# Shaping a minibinder against a DUF6980 protein

A tryptophan sits in a loop between helices of our target, a DUF6980 domain-containing protein from the Bacteroidota/Chlorobiota group. Its broad ring offers a binder a hydrophobic surface in an otherwise largely polar stretch.

The target: MDFDRFKKLHDKYSASDWNNLEMSDFSEYTEAMQENKEFHDWAVKSNLEAAGFDYSNYCCITMANHIFLSYDDNGEIDHGNHDVIMHKWEDGTYGIPVQDGGGSVVKIKFCPWCGSNLKTDE

The starting binder, with 66 residues and three helices: SMRRRLKKEIKDFLLEKYRENAADGTPEAKKRLSYTKIFLKFVPIVMEVWSVNQLIQFLKMIKKLL

Predicted starting complex, target first:
């Protein structure tokens, strides 16, 4: 699947346009996203833009996506969501939540996806 | 939250359809099973950032199709 076709399908499905759905197209789209990092990252960026999330302050789009997913509907950290794997505090510290009921986190200094040094606020 | 409940409802529906169609064995069930498998691959990749309305429309579509 070429990138232009992938983008058109992504836009169609993101707009909830399920009319005339061809499952072969949907399967190829899904497979392309899983197998091609450039296609995946573009799709994530497109989704975050549509959600109004400012990803420009993060080291990579993967980190930005996980931080976006860490918030509940009220914009607060979703401590009850077992799918959350990354948390960022106001001081710029990043951490991986531990499922112990006490809100423990394992603080990190480098992004596990892009390897960038994660700076803290002053 | 409404988004988290909808995501769970979609995952549960797809898992239920997987079990039902895998046990059925008719040509129609085999077709639905192949579609169900494709949707289960999709859920953890893109649906995580979808709005409530996008999740509702997707749930409606898979219920109609499967």
């Amino acid at each position: 699947m070429d990138f232009d076709r992938f983008k058109k399908l992504h836009d169609k499905y993101s707009a909830s346009d399920w009319n005339n759905l061809e499952m072969s197209d949907f399967s190829e789209y899904t497979e392309a996203m899983q197998e091609n990092k450039e296609f995946h990252d573009w799709a994530v960026k497109s989704n975050l833009e549509a959600a109004g999330f400012d990803y420009s302050n993060y080291c990579c789009i993967t980190m930005a996506n996980h931080i976006f997913l860490s918030y509940d509907d009220n914009g607060e950290i979703d401590h009850g969501n077992h799918d959350v794997i990354m948390h960022k505090w106001e001081d710029g510290t990043y951490g991986i939540p531990v499922q112990d009921g006490g809100g423990s986190v394992v603080k990190i200094k480098f992004c596990p996806w892009c390897g960038s040094n994660l700076k803290t606020d002053e | 939250s409404m988004r988290r409940r909808l995501k769970k409802e979609i995952k549960d529906f797809l898992l239920e359809k997987y079990r039902e169609n895998a046990a059925d064995g008719t040509p129609e069930a085999k077709k639905r099973l192949s579609y169900t498998k494709i949707f289960l691959k999709f859920v953890p990749i893109v649906m995580e950032v979808w709005s409530v309305n996008q999740l509702i429309q997707f749930l409606k579509m898979i219920k109609k199709l499967l």

Nothing here is measured: the structures are predicted, and every change in binding is a computational estimate based on them.

At the outset, the binder's second helix lies across target residues including Met23, Phe26 and Thr30. Its third helix covers the target's tryptophan, Trp18, and its first reaches toward the target's Asp78. A script picks the substitutions, always applying them to the best design so far.

## 1. What happens with Lys41 to Met and Phe58 to Met?

This design is predicted to bind worse. The binder's Lys41, in the second helix, only brushes the target's Gln34, and methionine finds no steady partner there. In the third helix, Met58 still rests on the target's Trp18, but a flexible chain may cover that ring less well than phenylalanine does.

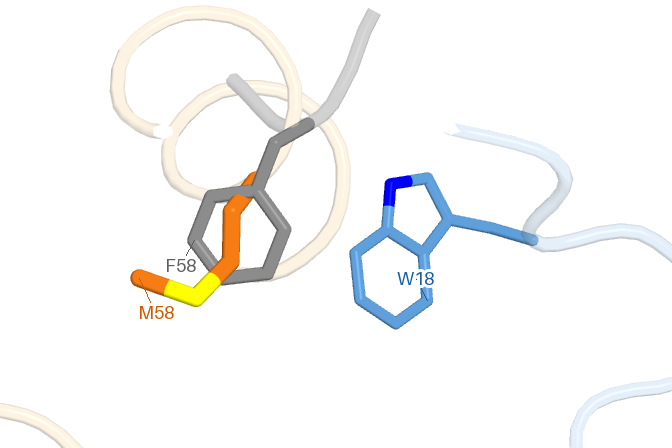
Phe58 to Met beside the target's Trp18, with the old side chain gray, the new one orange and target residues blue. Each close-up shows one of several predicted models, with close polar atoms joined by dashes; the text goes by what most predictions agree on, which may be fewer bonds.

## 2. How do Lys7 to Gln and Gln57 to Asn fare?

The predicted effect is negative. Position 7, in the binder's first helix, trades a faint contact with the target's Leu69 for one with Asp83. In the third helix, Asn57 keeps glutamine's contact with the target's Ser16 and adds a hydrogen bond to it. These contacts do not explain the decline.

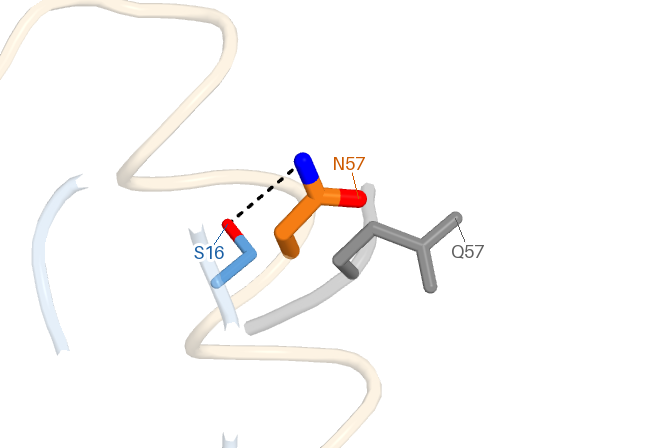
Gln57 to Asn, with the target's Ser16.

## 3. What about Lys7 to Pro with Glu48 to Asp?

The result is expected to be a much weaker binder. Pro7 has no steady target contact, while Asp48, in the second helix, stays against the target's Leu69 and gains a backbone hydrogen bond to Asn65. Proline lacks the amide hydrogen a helix relies on, so it may distort the first helix, though neither substitution is tested alone.

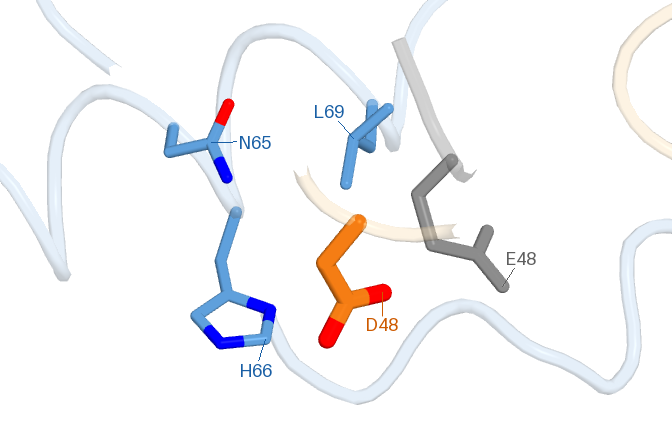
Glu48 to Asp, with the target's Asn65, His66 and Leu69.

## 4. Where do Phe58 to Lys and Leu65 to Gln lead?

They are predicted to destabilize the complex severely, and the binder can no longer be placed reliably. In its third helix, Phe58 had covered the target's Trp18, and Leu65 had grazed Leu21 and Met23. Putting polar groups against these greasy residues probably carries a cost in stripping away their water.

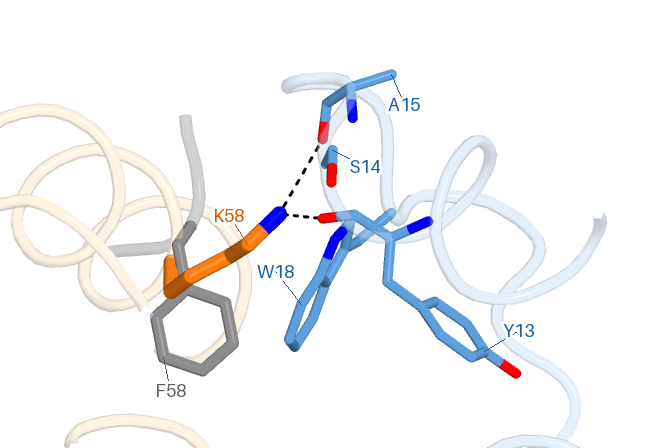
Phe58 to Lys, with the target's Tyr13, Ser14, Ala15 and Trp18.

## 5. What comes of Arg3 to Tyr and Tyr35 to Ile?

This pair is expected to make a weaker binder. In the first helix, Tyr3 settles against the target's Asn81, where arginine had no steady partner. In the second, Ile35 meets the target's Met23 just as tyrosine did. The binder's Gln54 loses its hydrogen bond to the backbone of the target's Ser14, but the cause of the decline is unclear.

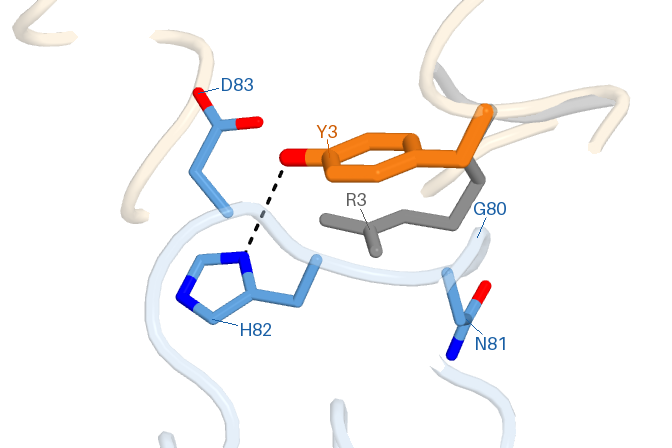
Arg3 to Tyr, with the old binder laid onto the new pose and the target's Gly80, Asn81, His82 and Asp83 drawn.

## 6. How do Ile38 to Asn and Leu65 to Val play out?

The design is predicted to bind far worse. Ile38, in the binder's second helix, spans the target's Met23, Phe26 and Ser27, whereas asparagine reaches only Met23. The shorter Val65 loses leucine's light touch on the target's Leu21 and Met23. Both changes plausibly leave this hydrophobic patch less well covered.

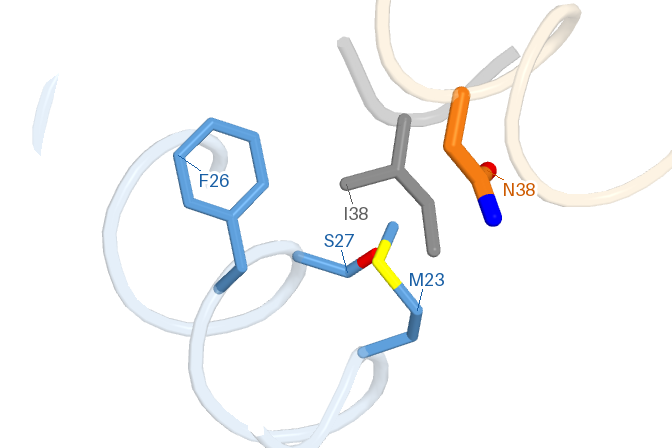
Ile38 to Asn, with the target's Met23, Phe26 and Ser27.

## 7. What do Ser1 to Asp and Phe39 to Gln do?

The predicted effect is strongly negative, and no dependable pose emerges. Ser1, at the binder's tip, had only skimmed the target's Asp73, while Phe39 in the second helix had pressed against Met23 and Phe26. Losing that ring seems the likelier cause, although aspartate near aspartate could also repel.

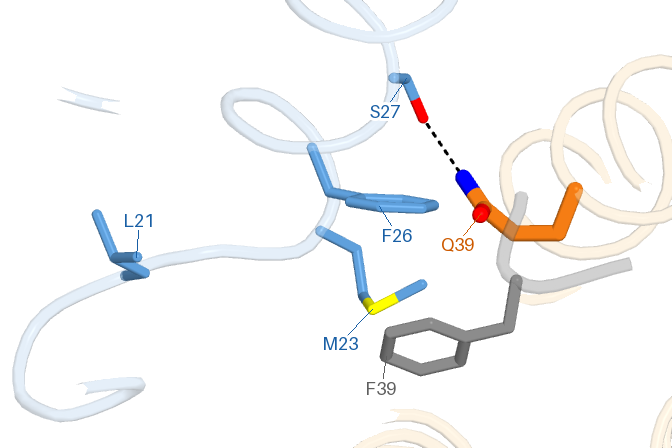
Phe39 to Gln, with the target's Leu21, Met23, Phe26 and Ser27.

## 8. What about Ile45 to Val with Glu48 to Pro?

Predicted binding is essentially unchanged, and the pair is not kept. Val45 preserves isoleucine's contacts with the target's Met33 and Gln34. Pro48 gives up the target's Leu69 but makes a backbone hydrogen bond to Asn65. Proline may be tolerated here because the binder's second helix is about to end.

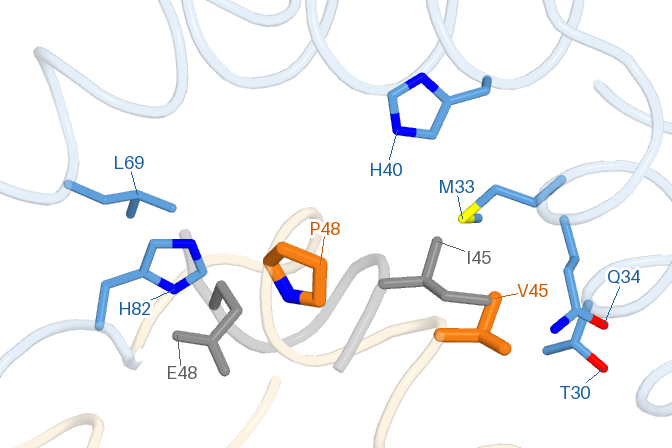
Ile45 to Val and Glu48 to Pro, with the target's Thr30, Met33, Gln34, His40, Leu69 and His82.

## 9. How does Leu65 to Met fare?

It is predicted to destabilize the complex. Near the binder's far end, methionine leans on the target's Met23, which leucine only grazed, and salt bridges appear elsewhere. The contacts offer no explanation. Perhaps leucine's shape serves the binder's own fold better.

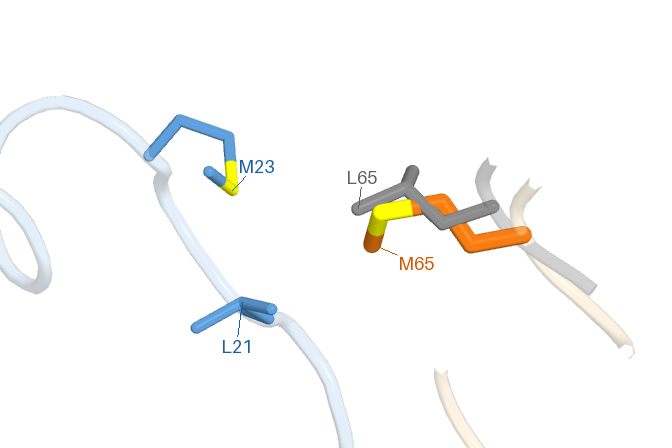
Leu65 to Met, with the target's Leu21 and Met23.

## 10. What does Met61 to Glu do?

This design is expected to be a weaker binder. Met61, in the third helix, touches the target's Trp18 and Leu21, while glutamate keeps only Trp18. In this pose its charge has no hydrogen-bonding partner on the target, which may leave the lost packing uncompensated.

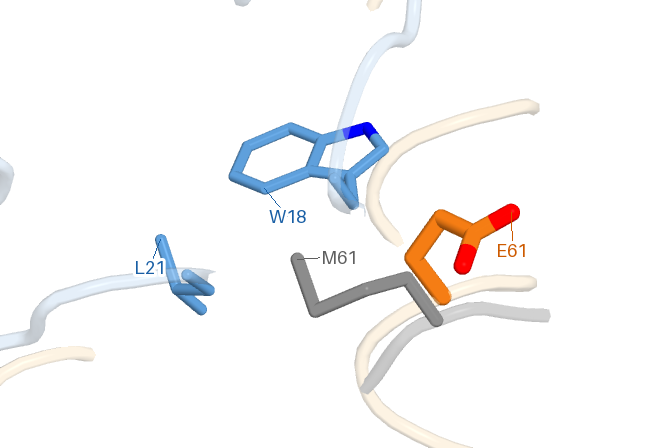
Met61 to Glu, with the target's Trp18 and Leu21.

## 11. And Lys7 to Glu together with Met61 to Glu?

The pair is predicted to bind better, making this the best design so far. Now the binder's Glu61 lies along the target's Trp18, Asn19 and Leu21 and hydrogen-bonds to the backbone of Asn20. The binder's Phe39 also reaches the target's Leu21, and its Val46 reaches Phe26.

Glu7, however, trades lysine's faint Leu69 contact for a place near the target's like-charged Asp83. Since Glu61 alone is unfavorable, the gain seems to depend on the combination, perhaps through a shifted pose.

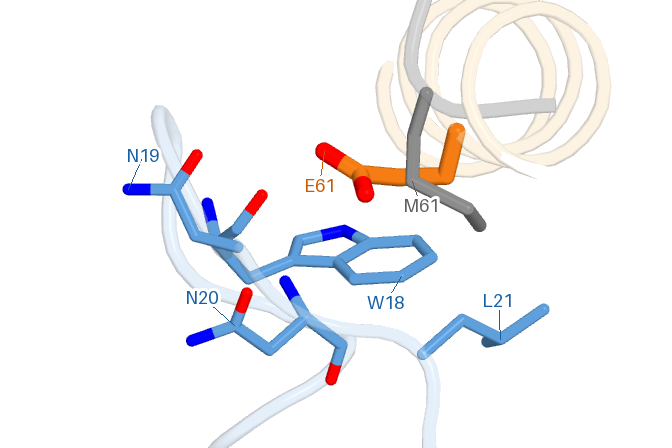
Met61 to Glu, with the target's Trp18, Asn19, Asn20 and Leu21.

## 12. Where do Ile38 to Asn and Gln54 to Tyr lead?

The predicted effect is sharply negative, leaving the pose uncertain. Ile38 had been resting on the target's Met23. Gln54, early in the binder's third helix, had been hydrogen-bonding to the target's Ser14, Asn47 and the backbone of Tyr13. A bulky ring is unlikely to reproduce that network, but Asn38 also appears in design 6 and may share responsibility.

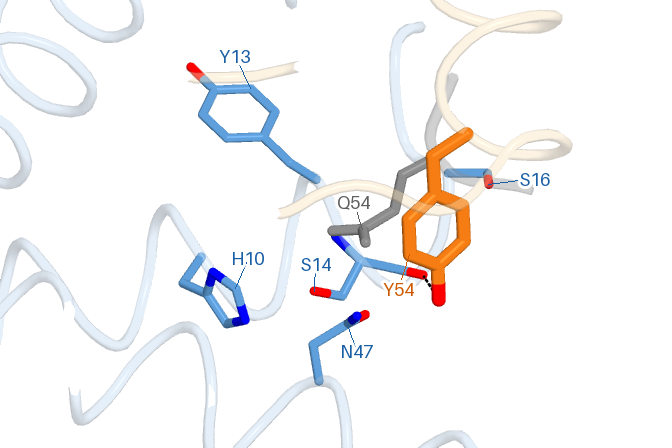
Gln54 to Tyr, with the target's His10, Tyr13, Ser14, Ser16 and Asn47.

## 13. What comes of Arg4 to Gly and Ile38 to Leu?

Together they are predicted to bind worse. Leu38 keeps the contact with the target's Met23 and adds Ser27. Glycine loses Arg4's hydrogen bond to the backbone of the target's Gly80 and may loosen the binder's first helix, making it the more obvious suspect.

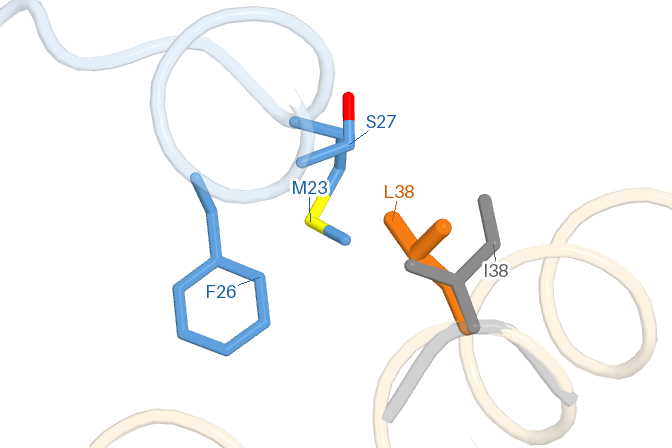
Ile38 to Leu, with the target's Met23, Phe26 and Ser27.

## 14. What happens with Ile45 to His?

This substitution is predicted to destabilize the complex greatly, with no trustworthy pose remaining. The binder's Ile45 nestles among the target's Thr30, Met33 and Gln34. Given that valine is tolerated in design 8, the spot appears to suit a compact, branched hydrocarbon better than a polar ring.

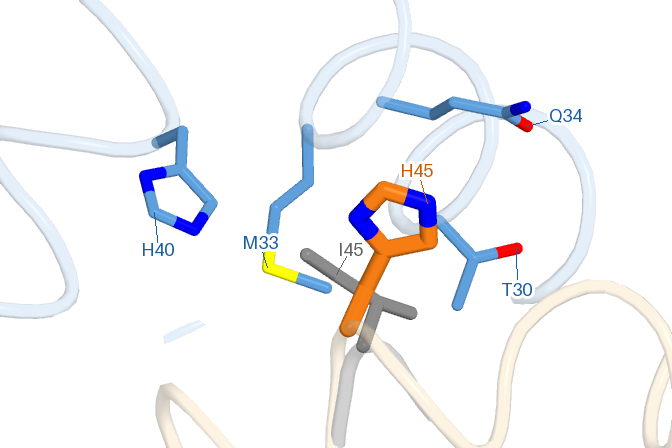
Ile45 to His, with the target's Thr30, Met33, Gln34 and His40.

## 15. How does Phe42 to Arg play out?

The result is expected to be a stronger binder and is carried forward. Phe42, in the second helix, lies on the target's Phe26 but also against polar Ser27, Thr30, Glu31 and Gln34. Arginine retains the Phe26 contact, hydrogen-bonds to Thr30 and Gln34, and forms a salt bridge with Glu31. Its hydrocarbon stem and charged tip seem well matched to this mixed surface.

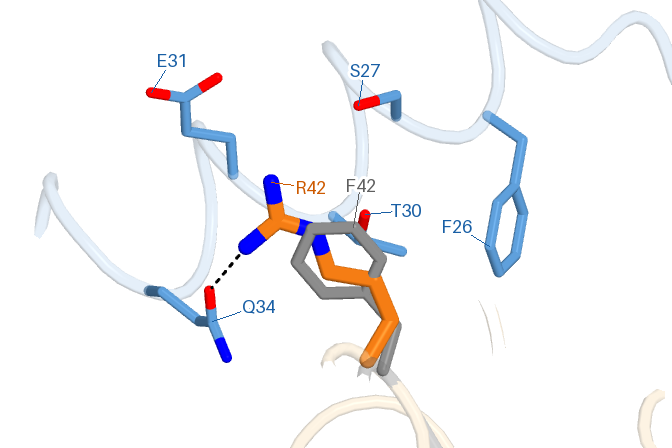
Phe42 to Arg, with the target's Phe26, Ser27, Thr30, Glu31 and Gln34.

## 16. What do Arg4 to Gln and Ser51 to Asn do?

The predicted effect is neutral, so neither is retained. Gln4 stays against the target's Asn81 and hydrogen-bonds to the backbone of Gly80. Asn51, in a binder loop, skims the target's Asn47 as serine did. The binder's Arg42 loses its salt bridge with the target's Glu31, hinting that this bridge is dispensable.

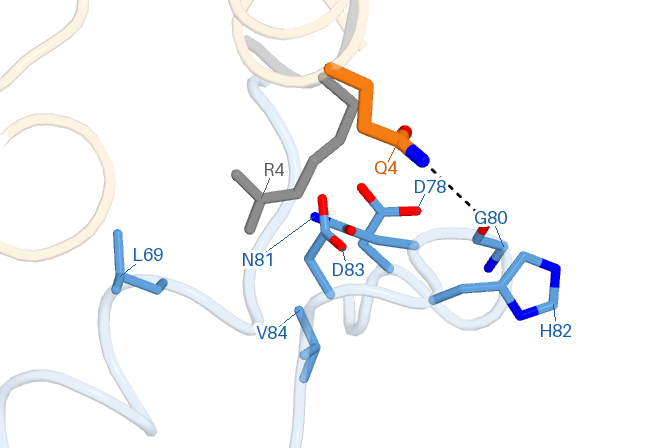
Arg4 to Gln, with the target's Leu69, Asp78, Gly80, Asn81, His82, Asp83 and Val84.

## 17. How do Glu7 to Asn and Val46 to Ile fare?

They are predicted to stabilize the complex, and both join the best design so far. Neutral Asn7 removes the negative charge beside the target's Asp83. Ile46, in the second helix, keeps valine's contact with the target's Phe26 and may fill the space more fully. The binder's Ser1 and Met2 also engage the target's Asp72 and Asp73, respectively. Either substitution could account for the gain.

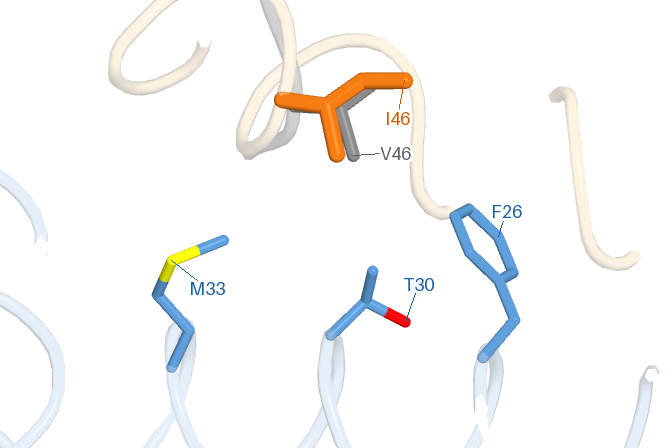
Val46 to Ile, with the target's Phe26, Thr30 and Met33.

## 18. What about Arg42 to Thr with Ile46 to Val?

This design is predicted to bind much worse. Thr42 still touches the target's Phe26 and Thr30 but loses arginine's hydrogen bonds to Thr30 and Gln34. Val46 no longer holds steady contact with the target. Shortening both side chains probably leaves the second helix fitting loosely.

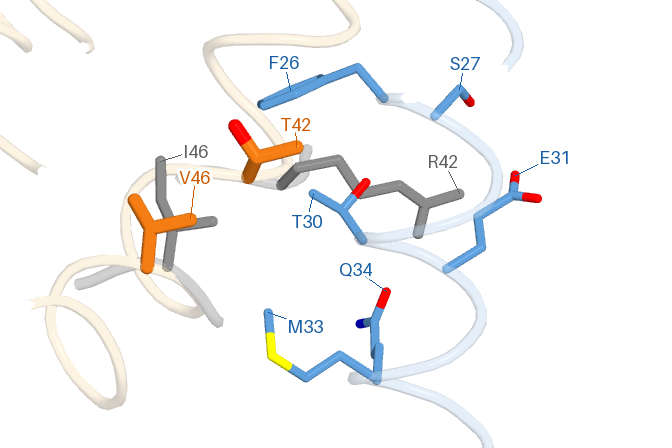
Arg42 to Thr and Ile46 to Val, with the target's Phe26, Ser27, Thr30, Glu31, Met33 and Gln34.

## 19. What happens with Ile46 to Val and Glu61 to Arg?

The predicted effect is negative. Val46 does touch the target's Phe26 here. Arg61 hydrogen-bonds to the backbone of the target's Trp18, replacing glutamate's bonds to the Asn20 and Leu21 backbone, and the binder's Trp50 loses contact with Trp18. The loop may favor glutamate's ability to accept hydrogen bonds, though the smaller Val46 could also contribute.

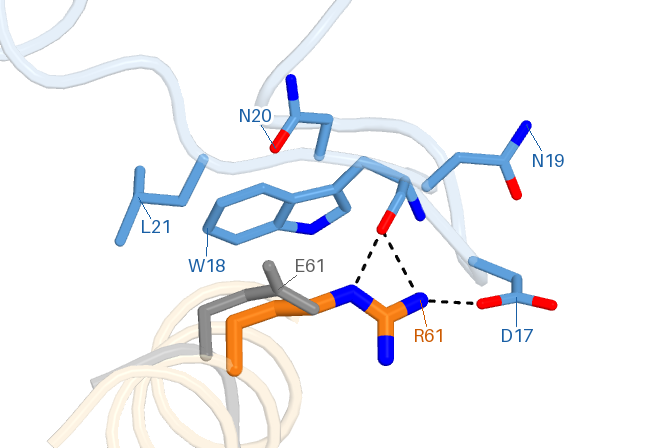
Glu61 to Arg, with the target's Asp17, Trp18, Asn19, Asn20 and Leu21.

## What does this target want from a binder?

The best overall is design 17, which differs from the start by Lys7 to Asn, Phe42 to Arg, Val46 to Ile and Met61 to Glu. It is predicted to bind far better than the starting design, and its interface is modelled with confidence.

Its sequence: SMRRRLNKEIKDFLLEKYRENAADGTPEAKKRLSYTKIFLKRVPIIMEVWSVNQLIQFLKEIKKLL

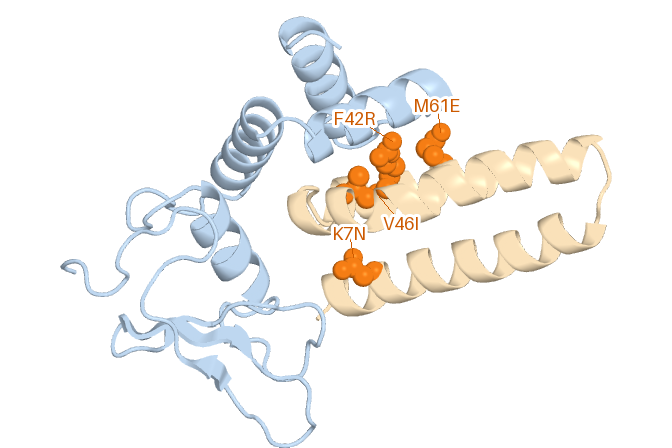
The final complex, with the target pale blue, the binder pale orange and side chains that differ from the start as orange spheres.

The predictions favor hydrophobic cover over the target's Trp18, Leu21, Met23 and Phe26. The binder supplies it with aromatic rings at 35, 39, 50 and 58 and branched side chains at 38, 46 and 65, although much of this evidence comes from paired substitutions. Position 45, against the target's Met33, appears to need a compact hydrophobic residue.

Around that patch, the predictions favor polar side chains that reach their partners. The clearest case is the binder's Arg42, bonding to the target's Thr30 and Gln34. Gln54 links the target's Tyr13, Ser14 and Asn47, while Glu61 appears useful only when it engages the backbone of the Trp18 loop.

The models argue against histidine at 45, methionine at 65, and polar replacements at 38, 39 or 58. More tentatively, they discourage proline or glycine in the first helix and favor a neutral residue over glutamate at 7, beside the target's Asp83.